An exposed β-strand poses a mixed chemical problem: its backbone offers hydrogen bonds, while the side chains around it range from oily to charged, and a binder must pay for any water it displaces. This 125-residue nanobody faced such a site on a Caligidae protein annotated as collagen type VIII alpha 2, possibly a single domain of it. All structures and binding outcomes here were computed, with no measured affinities behind them.

Target: MYHHLQFLLFICFSLFNGSSPESSTEIKEISSNIKKLTDTFVGSCSSSKHDYLSLERRLTDLENRLNGHSPLGQTVFFNAYSSNALICDSGCNVTYTQTFGDSHSALDVQTGIFECPRSGHYFFQFHALVESGHEARVIILVNDVPTLYMYDKDHAKYNWRYSMISQSLIYAIHRGDKVVVRLHKGALKGGGSHAFTSFVGMLVQENDDGINKSKSPKSLFK

Starting nanobody: QVQLVESGGGSVQAGGSLRLSCAASGNINDNMLFGWFRQGPGKEREGVASIYEAMEFTYYTDSVKGRFTISQDNAKNTIYLQMNSLKPEDTAMYFCAGQYLGKFSRVRFSEFDYWGRGTQVTVSS

Numbering runs sequentially along each chain, without an antibody scheme, so residues above 125 always belong to the target.

The first mutant, Y52I, replaced a CDR2 tyrosine that lay against target Tyr149. It ranked worse than the start and could not be placed reliably. Isoleucine may have been a poor substitute for a flat ring beside another aromatic.

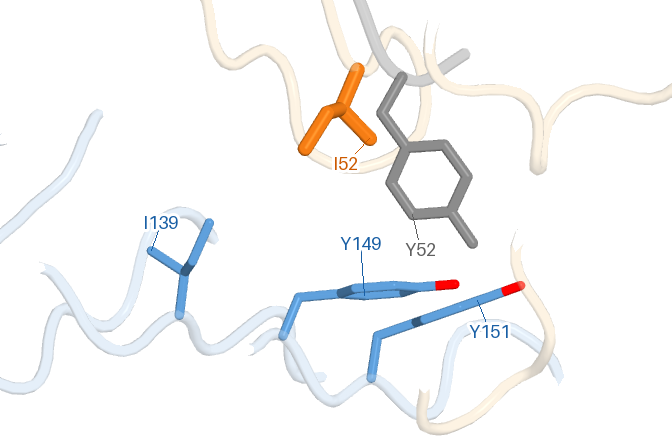
Y52I near target Ile139, Tyr149 and Tyr151, with the old side chain gray, the new one orange and target residues blue. Only one of the repeated predictions is pictured each time, with dashes for its possible hydrogen bonds; the text follows the consensus of the predictions, so the two can differ.

F109W enlarged a CDR3 ring touching target Val145, Pro146, Ser219 and Phe221. Predicted binding improved, and this became the working design. Trp109 kept all but the Ser219 contact and hydrogen-bonded to the Pro146 backbone, although framework Trp115 lost target Leu220. The indole NH, which phenylalanine lacks, probably explained the gain.

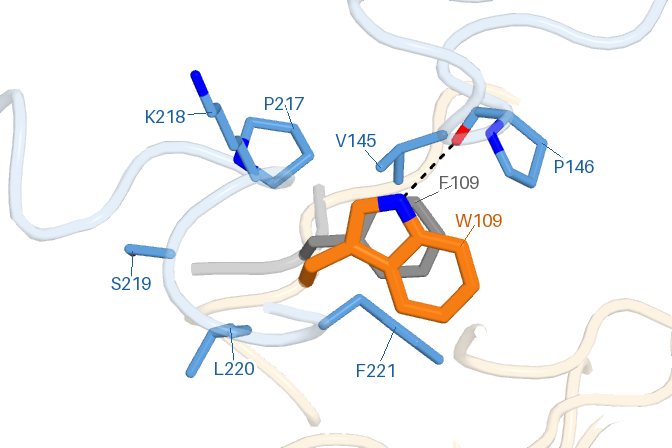
F109W with target Val145, Pro146 and Phe221.

Y52F+L101I+S105T+S110I altered three residues contacting target Tyr149, plus Ser110, which grazed Leu220. The mutant ranked far worse, with no dependable binding mode. β-branching at 101 or 105 might have crowded Tyr149, but the mutations could not be separated.

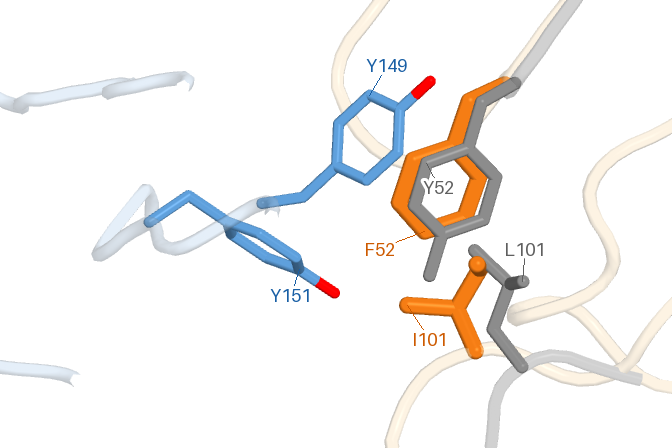
Y52F and L101I beside target Tyr149 and Tyr151.

R106Q removed the charge from a CDR3 residue resting on target Leu169. Predicted affinity was higher, so the mutation was kept. Gln106 still met Leu169, while neighbouring Ser105 gained contact with target Leu148 and a hydrogen bond to the Tyr149 backbone. A shorter, neutral side chain perhaps let the loop settle against the strand.

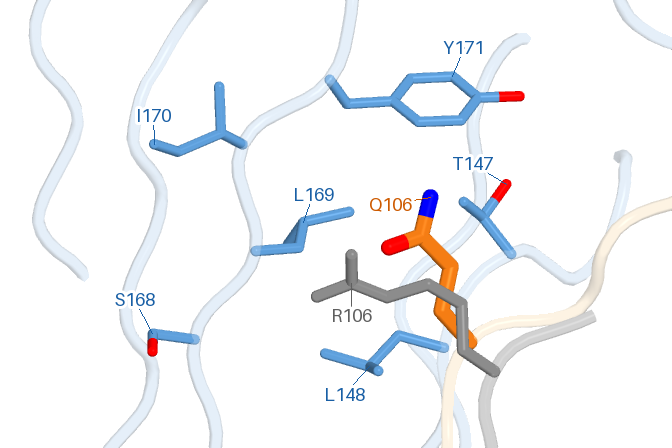
R106Q among target Leu148, Leu169 and Tyr171.

S50Y+F57W+Y59V+W109Y changed Ser50, Tyr59 and Trp109, all around target Phe221, and Phe57, which touched Ile139, Pro146, Tyr149 and His184. Predicted binding was greatly reduced, and no convincing complex emerged. Resizing so many neighbours plausibly spoiled their fit.

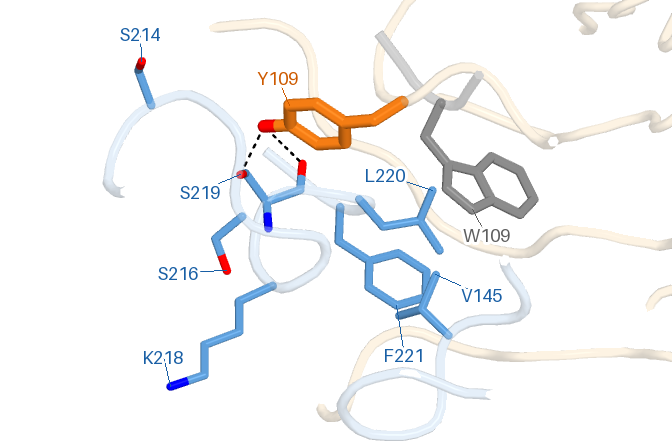
W109Y near target Val145, Leu220 and Phe221.

Y59K put lysine where the CDR2 tyrosine covered target Val145, Pro146 and Phe221. This was predicted to be severely damaging. The binder's position became uncertain, probably because a flexible, charged chain could not replace a ring on that nonpolar patch.

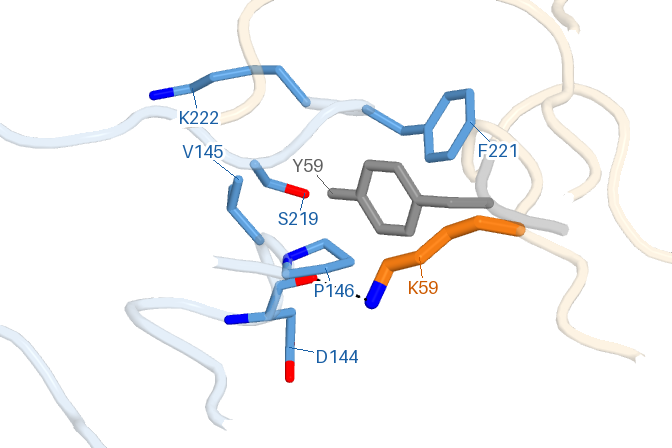
Y59K with target Val145, Pro146 and Phe221.

S110G removed a CDR3 side chain at a position that only brushed target Pro217 and Leu220. Predicted binding was essentially unchanged, and serine stayed. Glycine still skimmed Leu220. In the framework, Gly47 gained a backbone hydrogen bond with target Phe221 while Phe37 lost Leu220, possibly an even trade.

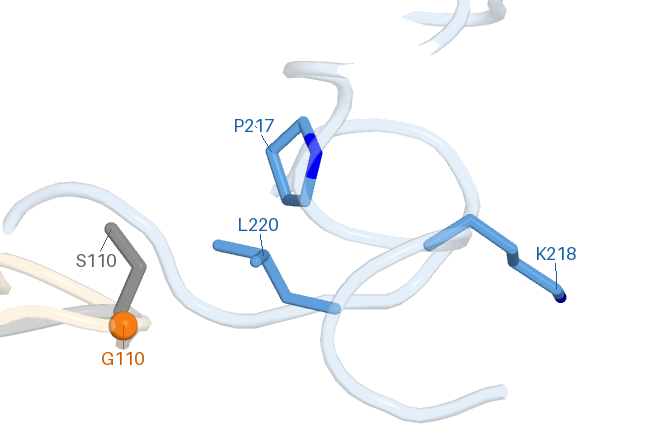
S110G beside target Pro217, Lys218 and Leu220.

N29S+Y52F+F57Y+F104S combined two positions lacking steady contacts, 29 and 104, with two CDR2 rings that met target Tyr149. The combination ranked better and was carried forward. Phe52 and Tyr57 preserved their predecessors' contacts, while Ser104 lay against target Gln167 and hydrogen-bonded to it through its backbone. That may have helped, though no mutation could be credited alone. Y52F, also present in an earlier losing combination, was evidently acceptable in this one.

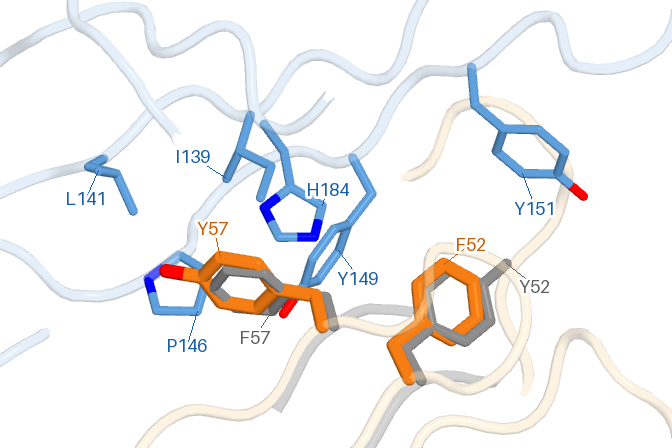
F57Y and Y52F with target Ile139, Pro146, Tyr149 and His184.

N31D+S104G+Q106F+V107P replaced residues that hydrogen-bonded to target Tyr151 (Asn31), Gln167 (Ser104) and Thr147 (Val107), along with Gln106, which touched Leu169 and Tyr171. Predicted affinity was much lower. The binder shifted, none of the new residues held a steady contact, and Ser105 lost its backbone pairing with target Tyr149. Proline has no backbone NH and suits strand pairing poorly, making V107P a reasonable but unproven suspect.

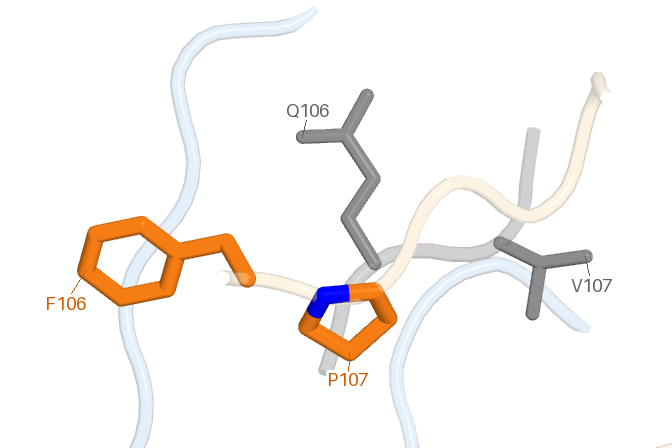
V107P and Q106F, with the earlier binder superimposed on the mutant's pose.

Y100D+S110G+F112L changed CDR3 at Ser110, which lightly touched target Leu220, and at two aromatics with no steady target partner. It was expected to enhance affinity and became the working design. Gly110 now formed a backbone hydrogen bond with target Lys222, which binder Phe37 also reached, and Trp109 traded packing against Pro146 for Leu220. Since S110G alone had been neutral, the gain probably depended on its companions or on the mutations adopted in between.

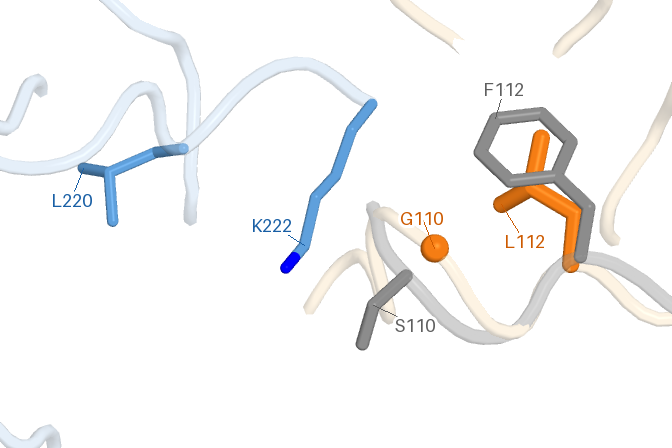
S110G and F112L near target Leu220 and Lys222.

S50A+A54F+M55R+Y59F reworked CDR2. Ser50 and Tyr59 shared target Phe221, Ala54 met Tyr151 and Lys153, and Met55 spread across Arg137, Val138, Ile139, Tyr149 and Tyr151. The mutant ranked far worse. Ala50 and Phe59 retained their contacts, but Phe54 lost the hydrogen bond to Lys153 and Arg55 had no stable partner. Repulsion from target Arg137 may have contributed.

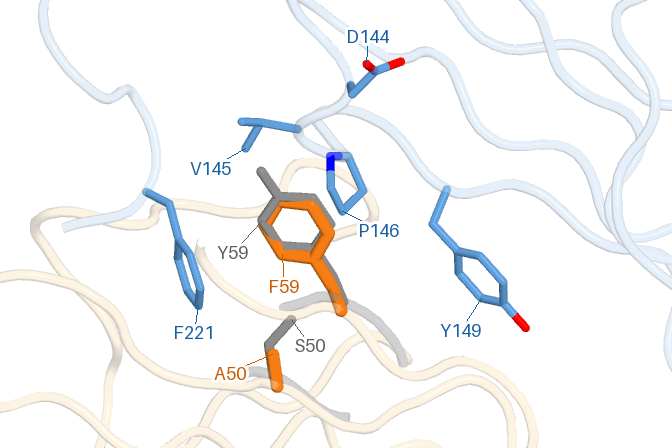
Y59F and S50A with target Val145, Pro146 and Phe221.

M55V shortened that same methionine, whose backbone also hydrogen-bonded to target Arg137 and His184. The mutation was predicted to be tolerated, ranking about level, and was not adopted. Valine gave up Val138 and Ile139 but kept the hydrogen bonds and remaining packing, suggesting that methionine's full reach was dispensable.

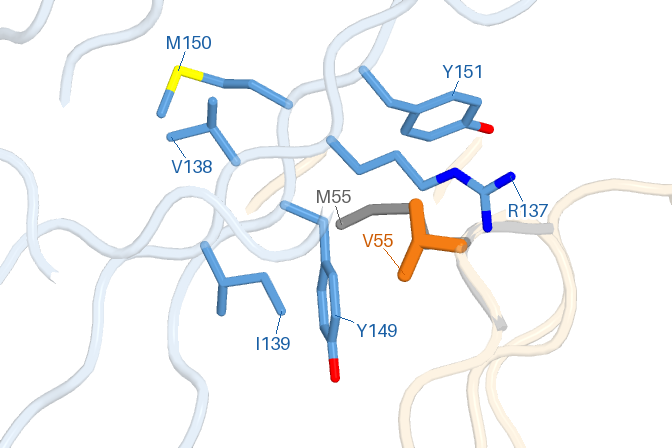
M55V among target Arg137, Ile139, Tyr149 and Tyr151.

Y57R replaced the ring lying on target Ile139, Pro146, Tyr149 and His184. Predicted binding was sharply reduced, leaving no trustworthy pose. Both phenylalanine and tyrosine had fitted here, so the likely trouble was exchanging an aromatic face for a charge on a largely nonpolar surface.

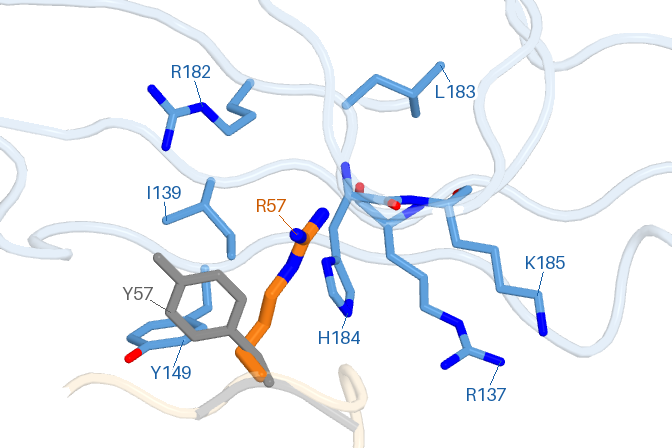
Y57R overlaid on the earlier pose, near target Arg137, Ile139, Tyr149 and His184.

Q106K restored a positive charge where glutamine touched target Leu169. It ranked worse. Lysine left Leu169 and only grazed Thr147 and Leu148, and framework Thr61 lost target Phe221. With arginine also ranking below glutamine, this position seemed to disfavor long cationic side chains.

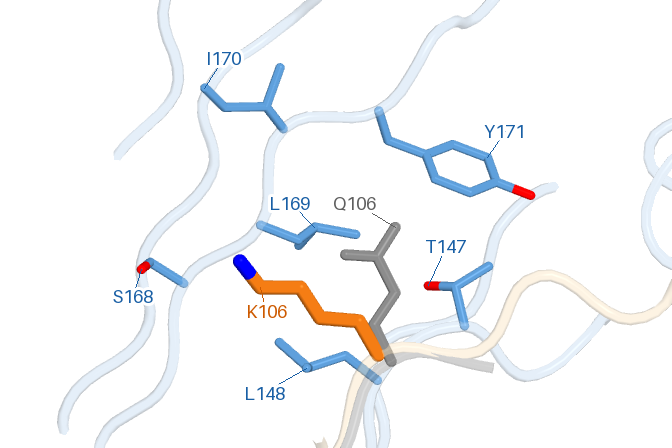
Q106K with target Thr147, Leu148 and Leu169.

G110S reverted the glycine whose backbone paired with target Lys222. Predicted affinity hardly moved, and glycine was retained. That hydrogen bond disappeared, along with some other contacts to Phe221 and Lys222, while binder Lys103 gained a salt bridge to target Asp154. These changes may have offset each other.

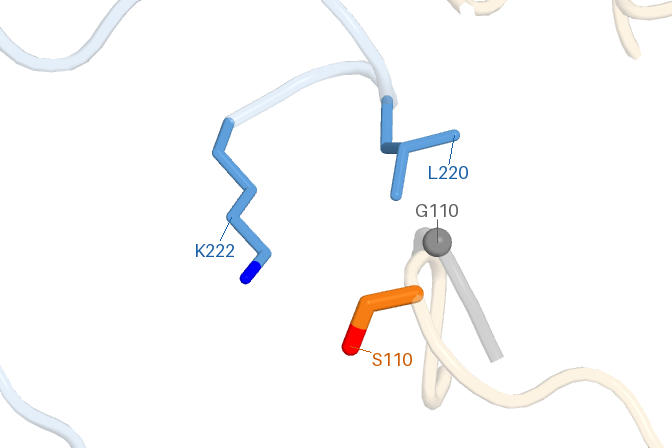
G110S beside target Leu220 and Lys222.

M55W+Y57I+S105L+W109I changed three residues engaging target Tyr149, together with the tryptophan bonded to the Pro146 backbone. It was expected to reduce affinity greatly. No reliable complex was available to explain why, though losing the rings at 57 and 109 while adding bulk at 55 and 105 plausibly disrupted both loops.

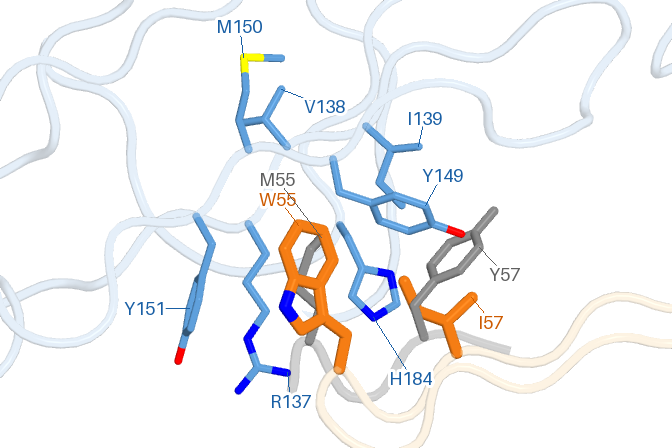
M55W and Y57I with target Arg137, Ile139, Tyr149 and His184.

The best design overall was N29S+Y52F+F57Y+Y100D+F104S+R106Q+F109W+S110G+F112L. It ranked far better than the start and had a confidently predicted interface.

Final nanobody: QVQLVESGGGSVQAGGSLRLSCAASGNISDNMLFGWFRQGPGKEREGVASIFEAMEYTYYTDSVKGRFTISQDNAKNTIYLQMNSLKPEDTAMYFCAGQDLGKSSQVRWGELDYWGRGTQVTVSS

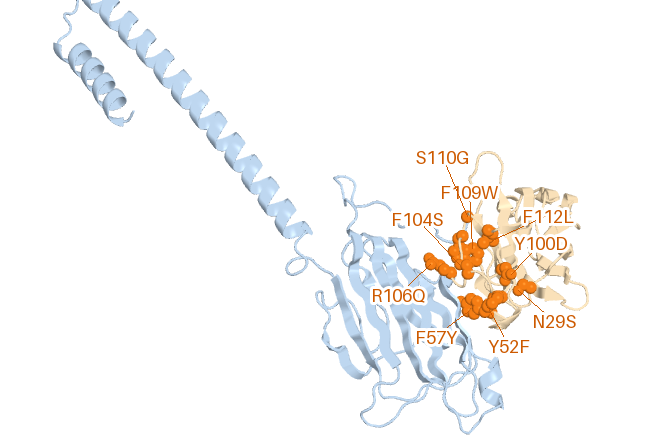
The final complex, with the target pale blue, the binder pale orange and side chains differing from the start as orange spheres.

For this target, the predictions favored backbone pairing surrounded by aromatic packing. Binder Ser105 and Val107 paired with target Tyr149 and Thr147. Rings at binder positions 52, 57 and 59 covered the surface from Tyr149 to Pro146 and Phe221, and tryptophan at 109 added a hydrogen bond to its packing. Position 106 did best with neutral glutamine, 55 accepted methionine or valine, and 110 took glycine or serine. Binder Glu56 formed a salt bridge with target Arg137, but its importance was never tested.

The predictions argued against positive charge at 57, 59 or 106, and against isoleucine in place of the ring at 52. Arginine at 55 and proline at 107 also looked worth avoiding, though that evidence came only from combined mutations.